Client: The target is a lipoprotein from Pseudomonas, and the binder is a nanobody.

Target sequence: MLKAIGAAWLIATAVAVSGCAGDINKAPVTKQMRVSGDLEDVYYKLTAGAPSDSDCIKWIVRSAIYPKKGEFKIEYGPQSLSGPQIFSSIVGSRNGESVDLTMRDSTWIKNSPYIKAVSNYLESGVCR

Starting nanobody: EVQLVESGGGLVQAGGSLRLSCVASGITIGDNFMAWYRQPPGNERDWVATIFGSLTDYADSVKGRFTVSRDNAKNTLYLQMNSLEPEDTATYYCWDATNNIWGQGTLVTVSS

Co-folded model of the target and the binder:
């Protein structure tokens, strides 16, 4: 379940604050999931292995895998007039034979379409 | 120079319908992350609907009654509002989250 704290309220509050999306690493966690599989396999499924014309990968701004740390990070967002913006992120962490996914959304968006699409893909195989 | 202008608000009886428009100038809205918000009298601004790429989503209070869409040829975002209730009375705002640009709003009043 997404933890969208005060959905419309937070967005209304963010309108009173300057227009930057902020540092995604400090944004609240909106969803956590555990998926079976090796770190590299899960990373592949979420990046190059995802349907090529889908909302699961078309909005990836940056992605990287750090095998020595047992982590990967995928950042999502649009291209704005001032360059790419990061509205959401997924951090995967190795946990035995599983990967723990921590999903964050910028406080000024509501019902992140990126997290929703990726979550549905992981749960049902449909990227939307 | 960049602006979003909402229109289509007005007075409508409960059960009625309205279509709001948000025309962009100075930018192309394309597949931008766009949203509708509303501010009821004396209350904070509430999220109504989002459209981004092929994805749409709606607040529970409007789901099934409101539809967000866009027409890229007209550079316009729409909110079709059906089965209006007095609780839908608010100033409705268009937001381009991609560029963090807000419109000035259009007032919708739903009378019983």
């Amino acid at each position: 379940m997404l933890k969208a704290i005060g959905a419309a309220w937070l967005i209304a509050t963010a309108v009173a604050v300057s227009g930057c999306a902020g540092d995604i690493n400090k944004a609240p966690v909106t969803k956590q999931m555990r998926v079976s599989g090796d770190l590299e396999d899960v990373y592949y499924k979420l990046t190059a292995g995802a349907p090529s014309d889908s909302d699961c990968i078309k909005w990836i701004v940056r992605s990287a895998i750090y095998p020595k740390k047992g982590e990967f990070k995928i950042e999502y967002g649009p291209q704005s007039l001032s360059g790419p913006q990061i509205f959401s992120s997924i951090v995967g962490s190795r946990n035995g034979e599983s990967v723990d996914l921590t999903m964050r959304d910028s406080t000024w968006i509501k019902n992140s379409p990126y997290i929703k699409a990726v979550s549905n893909y992981l749960e049902s195989g449909v990227c939307r | 120079e960049v602006q979003l202008v909402e229109s289509g608000g007005g007075l409508v009886q409960a059960g009625g319908s309205l279509r709001l428009s948000c025309v962009a100038s100075g930018i192309t809205i394309g597949d931008n992350f766009m949203a509708w918000y509303r501010q009821p009298p004396g209350n904070e601004r509430d999220w109504v609907a989002t459209i981004f790429g092929s994805l749409t989503d709606y607040a529970d209070s409007v789901k099934g009654r409101f539809t967000v869409s866009r027409d890229n040829a007209k550079n316009t975002l729409y909110l079709q509002m059906n089965s209006l209730e007095p609780e839908d009375t608010a100033t409705y705002y268009c937001w381009d989250a991609t560029n963090n640009i807000w419109g000035q709003g259009t007032l919708v009043t739903v009378s019983s």

Consultant: All the structures and binding outcomes we discuss are computed, not measured.

Client: Numbering sequentially along each chain, what happens with A to T at position 97 and T to S at position 98, in the nanobody's CDR3?

Consultant: The starting design has no reliable pose, so neither residue has known partners. Predicted affinity is lower. The mutant has no reliable pose either, and the starting design remains the running best.

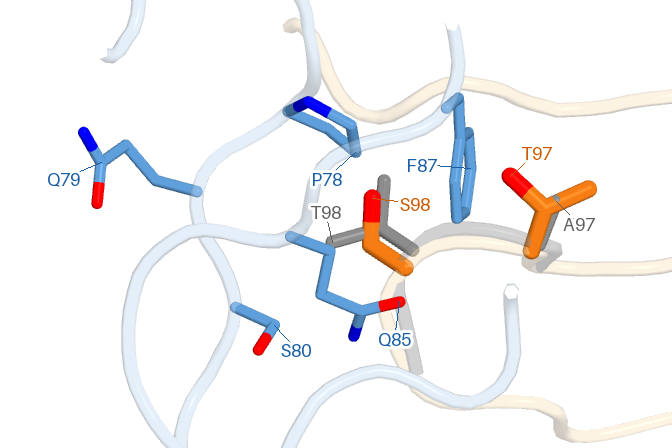
A to T at position 97 and T to S at position 98, overlaid near target P78, S80 and F87, with old side chains gray, new ones orange and target residues blue. Throughout, dashed lines are the polar contacts of just the one model drawn; some don't hold up in repeat predictions, and the text doesn't count them.

Client: What about L to K at position 55, in CDR2?

Consultant: Binder L55 has no dependable contacts yet. The substitution is expected to reduce affinity. It puts a positive charge in place of a hydrophobic side chain, but without a settled pose the cause is unclear. L55 stays.

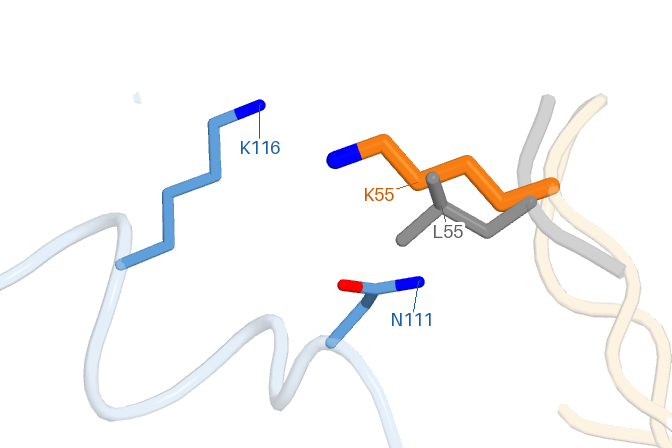
L to K at position 55, overlaid near target N111 and K116.

Client: And S to I at position 54, in CDR2, with N to D at position 100, in CDR3?

Consultant: Neither original residue can be placed against the target. This mutant's predicted affinity is also lower. Its pose is too uncertain to explain why, and both substitutions are dropped.

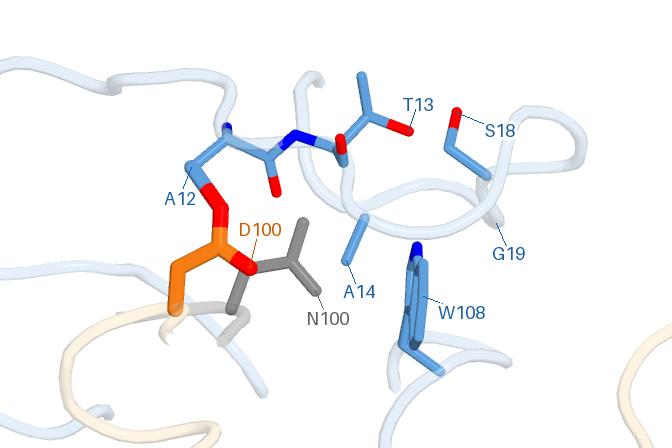
N to D at position 100, with target residues including A14, S18 and W108.

Client: How does CDR1 respond to I to H at position 27 and F to Y at position 33?

Consultant: I27 and F33 likewise have no established partners. Predicted affinity is much higher, and this mutant becomes the running best. A credible pose emerges, with binder Y33 resting against target F87 and I109, and H27 grazing target L81. Tyrosine keeps a ring for that hydrophobic surface and adds a hydroxyl. Its closer involvement suggests it matters more, but the pair shares the credit.

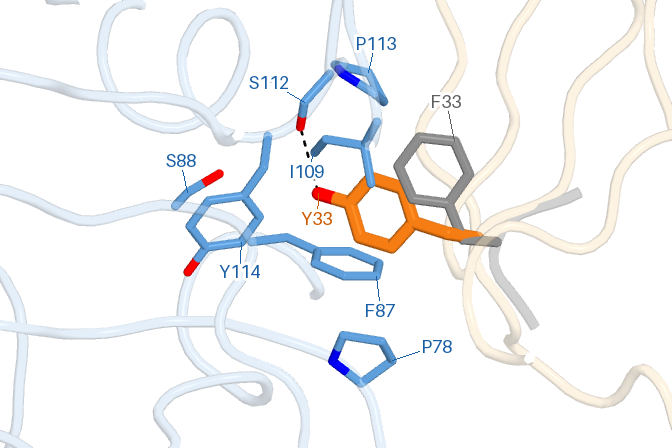
F to Y at position 33, with target P78, F87, I109 and Y114.

Client: What does F to V at position 52 do?

Consultant: Binder F52, in CDR2, lies against target W59, G77 and P78. The substitution is expected to enhance affinity, giving a new running best. V52 keeps W59 and now meets target P113 and Y114. Binder Y33 gains Y114 and L55 gains target R128, while L55 leaves Y114 and binder D57 leaves P113. The smaller hydrophobic side chain probably lets the neighboring residues settle more closely.

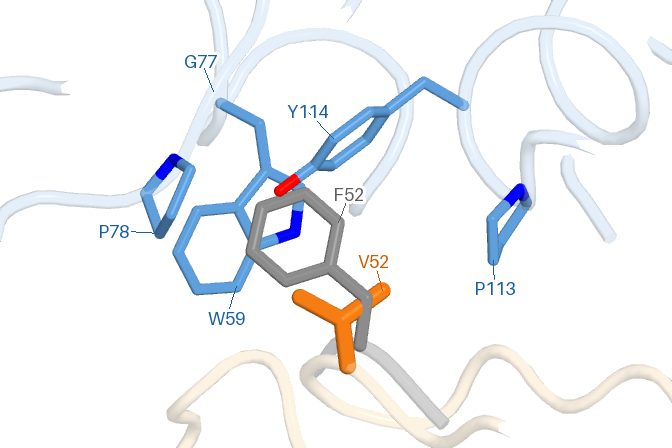
F to V at position 52, with target W59, P78, P113 and Y114.

Client: Suppose we combine D to E at position 31 with L to V at position 55.

Consultant: Binder D31, in CDR1, forms a salt bridge with target K58 and touches W59. Binder L55 nestles among target D55, P113, A117 and R128. Predicted affinity is far lower, and the pose becomes unreliable. Both substitutions preserve chemical character but alter reach, so either could spoil a close fit. Neither is kept.

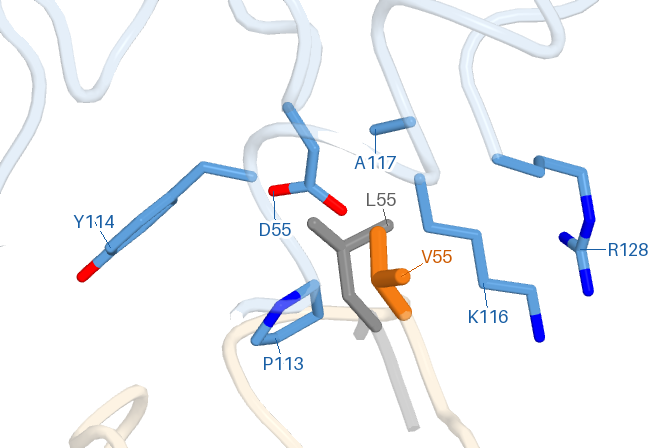
L to V at position 55, with target D55, P113, A117 and R128.

Client: What about Y to N at position 33 and D to L at position 57?

Consultant: In the running best, Y33 spans target P78, F87, I109, P113 and Y114, while D57, in CDR2, makes a salt bridge with target K116. The pair is expected to reduce affinity sharply and is discarded. No dependable pose survives. Asparagine cannot cover what a ring covers, and leucine cannot pair with a charge, so both losses may contribute.

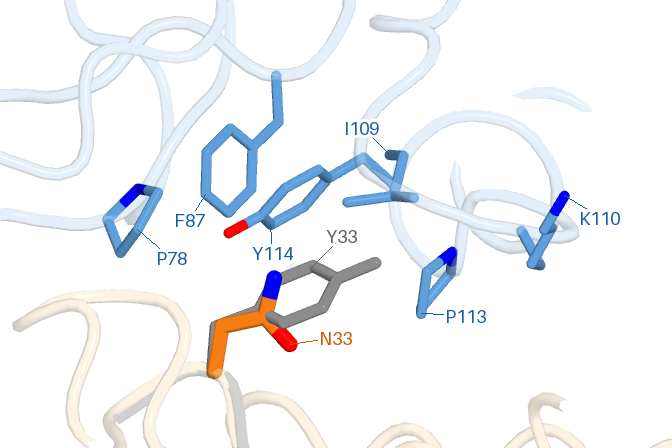
Y to N at position 33, overlaid on the earlier pose with target P78, F87, I109 and Y114.

Client: Take G to D at position 30, L to F at position 55 and N to T at position 99.

Consultant: G30, in CDR1, has no consistent partner, and L55 sits by target P113 and A117. N99, in CDR3, touches target L81 and hydrogen-bonds to its backbone. With all three substitutions, predicted affinity is much lower, so the running best stands. The pose is uncertain. Extra bulk at 55, a lost hydrogen bond or a less flexible CDR1 could each be responsible.

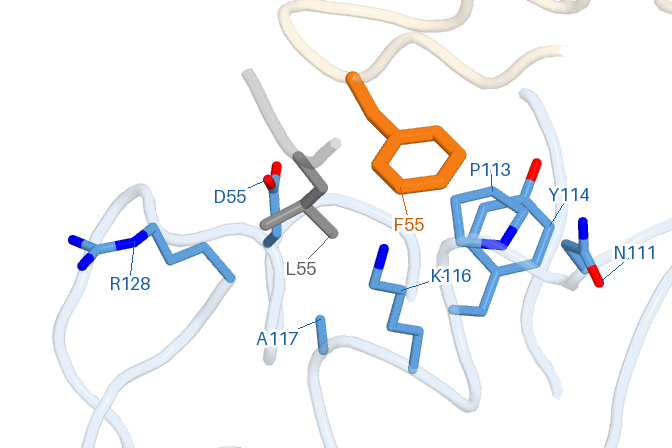
L to F at position 55, with target D55, P113, A117 and R128.

Client: How about Y to W at position 33 with S to A at position 54?

Consultant: Y33 covers the patch around target F87 and I109, and S54 hydrogen-bonds to target D55 through both backbone and side chain. Predicted affinity is essentially unchanged, and the running best stays. W33 retains most of the patch, trading target P113 for W59 and G77, while A54 keeps only the backbone bond. Elsewhere, gains such as binder W95 meeting target I109 accompany losses such as binder A97 leaving target F87. A larger ring seems tolerated, and the serine hydroxyl looks dispensable, though the effects could cancel.

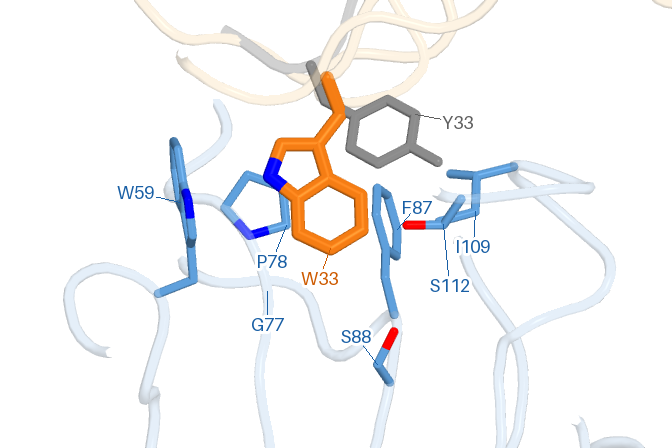
Y to W at position 33, with target W59, P78, F87 and I109.

Client: What follows from Y to V at position 33, Y to S at position 58 and N to I at position 100?

Consultant: Y33 fills its hydrophobic patch, binder Y58 in CDR2 only brushes target N111, and N100 leans on target W108. This mutant is expected to reduce affinity greatly and is set aside. It cannot be placed reliably. Valine is hydrophobic but probably too short to replace the ring, although the other substitutions may also hurt.

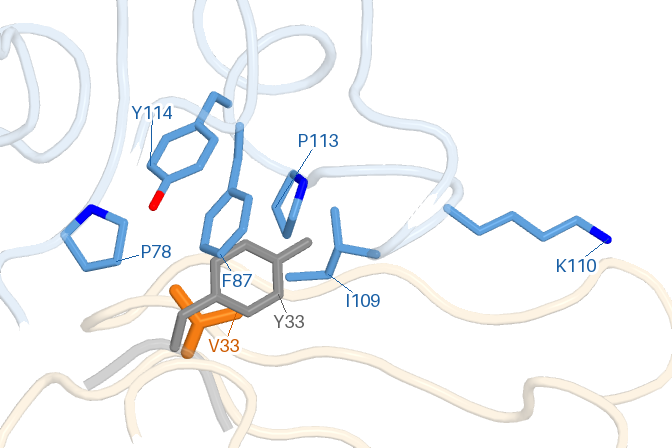
Y to V at position 33, with target P78, F87, I109 and Y114.

Client: And L to F at position 55 with Y to S at position 58?

Consultant: Binder L55 contacts target D55, P113, A117 and R128, whereas binder Y58 hardly reaches N111. Predicted affinity comes out far lower, so neither is adopted. F55 touches target P113 and K116 but loses leucine's other partners, and S58 has no lasting contact. Binder H27 closes on target L81, while binder T50 loses P113. The rigid ring may fit poorly where leucine sat.

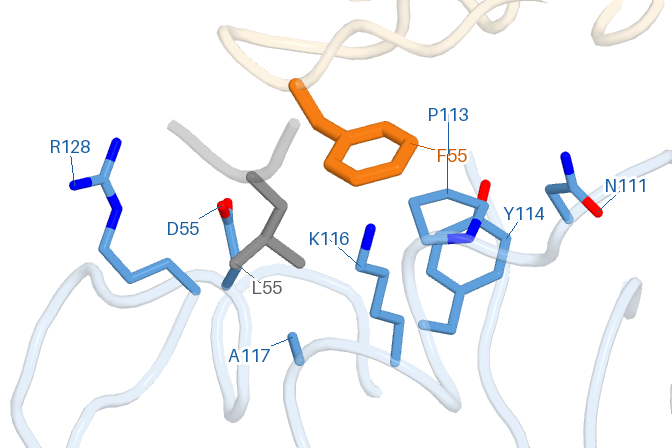
L to F at position 55, with target P113, K116, A117 and R128.

Client: What if Y to A at position 33 accompanies Y to S at position 58?

Consultant: The first tyrosine lies across target P78, F87 and their neighbors, and the second skims N111. A large reduction in affinity is expected, and both tyrosines stay. The mutant has no trustworthy pose. Alanine would leave the hydrophobic patch uncovered, the likelier cause, but S58 is never examined alone.

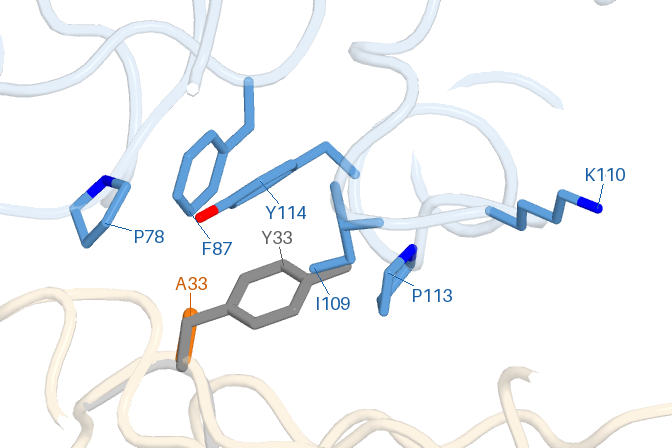
Y to A at position 33, with target P78, F87, I109 and Y114.

Client: Consider Y to F at position 33, G to D at position 53 and S to E at position 54.

Consultant: Y33 occupies the same patch. In CDR2, G53 lightly touches target D55 and W59, and S54 hydrogen-bonds to that aspartate. Predicted affinity is much lower, leaving the running best in place. The pose is unresolved. New negative charges beside target D55 plausibly repel it. The starting design also had F33 and no settled pose, so the hydroxyl may matter too, though tryptophan manages without one.

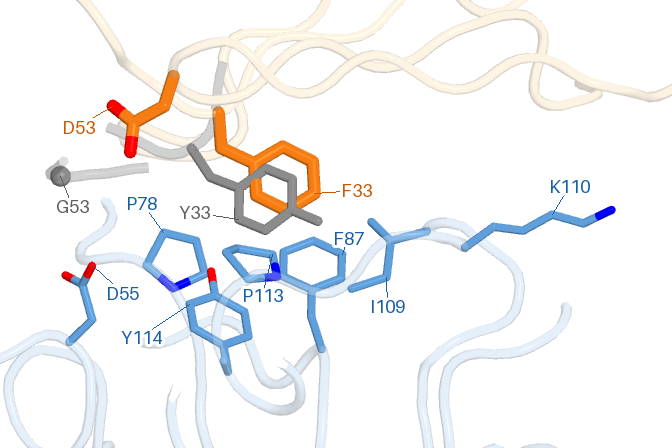
Y to F at position 33 and G to D at position 53, with target D55, F87, I109 and Y114.

Client: What about N to P at position 32, S to Q at position 54 and N to Q at position 99?

Consultant: N32, in CDR1, has no regular partner. S54 hydrogen-bonds to target D55, and N99 to the backbone of target L81. Predicted affinity is higher, and all three enter the running best. P32 makes no consistent contact, and the glutamines only graze those partners, so their own contacts do not explain the gain. Elsewhere, binder I29 meets target L81, L55 regains target Y114, and binder A97 forms a backbone hydrogen bond with target W108. The loops may sit more favorably, perhaps with proline stiffening CDR1, but no substitution is isolated.

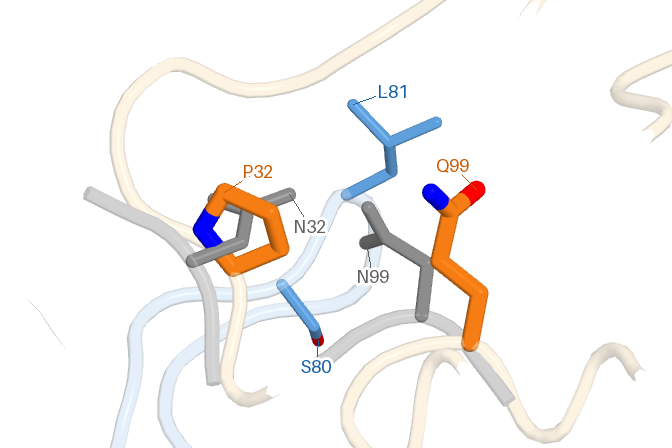
N to Q at position 99 and N to P at position 32, with target S80 and L81.

Client: How do D to E at position 31, G to L at position 53 and L to T at position 55 fare?

Consultant: D31 pairs with target K58, G53 skims target W59, and L55 lies against target D55, P113, Y114, A117 and R128. Together the substitutions are expected to reduce affinity severely, and none is retained. No credible pose remains. Glutamate may misplace the charge, leucine may crowd W59, and threonine offers less hydrophobic surface.

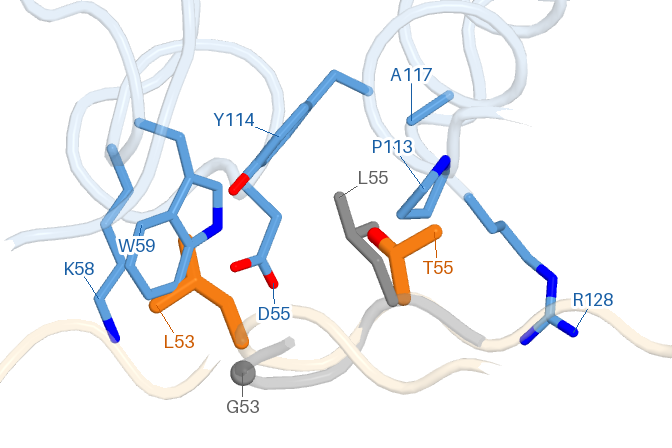
L to T at position 55 and G to L at position 53, overlaid on the earlier pose with target D55, W59, P113 and R128.

Client: And V to P at position 52, T to I at position 56 and W to F at position 95?

Consultant: V52 contacts target W59, P113 and Y114. T56, in CDR2, makes a backbone hydrogen bond with target K116, and W95, in CDR3, rests on target W108. Predicted affinity is far lower, so the running best holds. The pose is again uncertain. Proline could distort CDR2, and a smaller ring at 95 could cover W108 less well, but the effects cannot be separated.

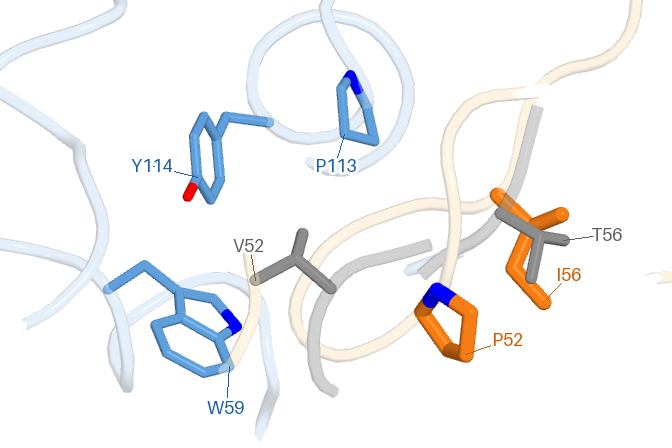
V to P at position 52 and T to I at position 56, overlaid on the earlier pose with target W59, P113 and Y114.

Client: What does L to F at position 55 do on its own?

Consultant: Leucine sits among target D55, P113, Y114, A117 and R128. The substitution is expected to reduce affinity substantially, and L55 stays. F55 loses Y114 but reaches target W59 and K116, and both it and Q54 form backbone hydrogen bonds with target D55. However, binder D31 loses its salt bridge to K58 and its contact with W59, and Y33 leaves target P78. The ring apparently fits only by shifting the binder, at a cost to CDR1.

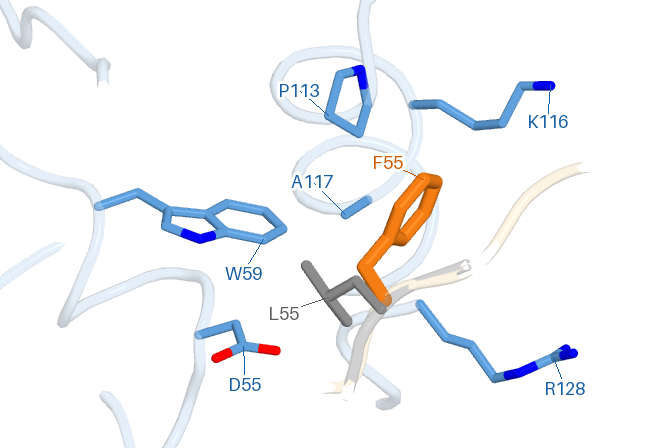
L to F at position 55, overlaid with target D55, W59, P113, K116 and R128.

Client: Which design is best overall?

Consultant: The one carrying H27, P32, Y33, V52, Q54 and Q99. Its modelled interface is well defined, and its predicted affinity is much higher than the starting design's.

Final nanobody: EVQLVESGGGLVQAGGSLRLSCVASGHTIGDPYMAWYRQPPGNERDWVATIVGQLTDYADSVKGRFTVSRDNAKNTLYLQMNSLEPEDTATYYCWDATQNIWGQGTLVTVSS

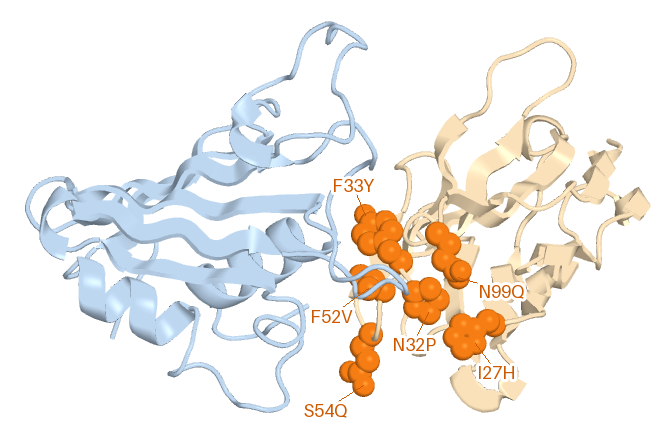
The whole final complex, with the target pale blue, the binder pale orange and side chains that differ from the start as orange spheres.

Client: What does this target want from a binder?

Consultant: The predictions favor a large aromatic residue, tyrosine or possibly tryptophan, at binder position 33, covering target P78, F87, I109 and Y114. Beside it they favor moderately sized hydrophobic side chains: valine at 52 against target W59, P113 and Y114, and leucine at 55 near target A117 and R128.

Aspartates at binder 31 and 57 pair with target K58 and K116. Binder W95, A97 and N100 engage target W108, H27 and I29 cover target L81, and framework W47 meets target K110 and N111. These supporting roles rest mainly on modelled contacts.

The clearest thing to avoid is phenylalanine at 55, and it also does worse than valine at 52. Small residues at 33, shorter ones at 55, glutamate at 31 and acids at 53 and 54 look unfavorable too, though only combined substitutions support that. Overall, the predictions favor a closely fitted hydrophobic center with well-placed salt bridges on either side.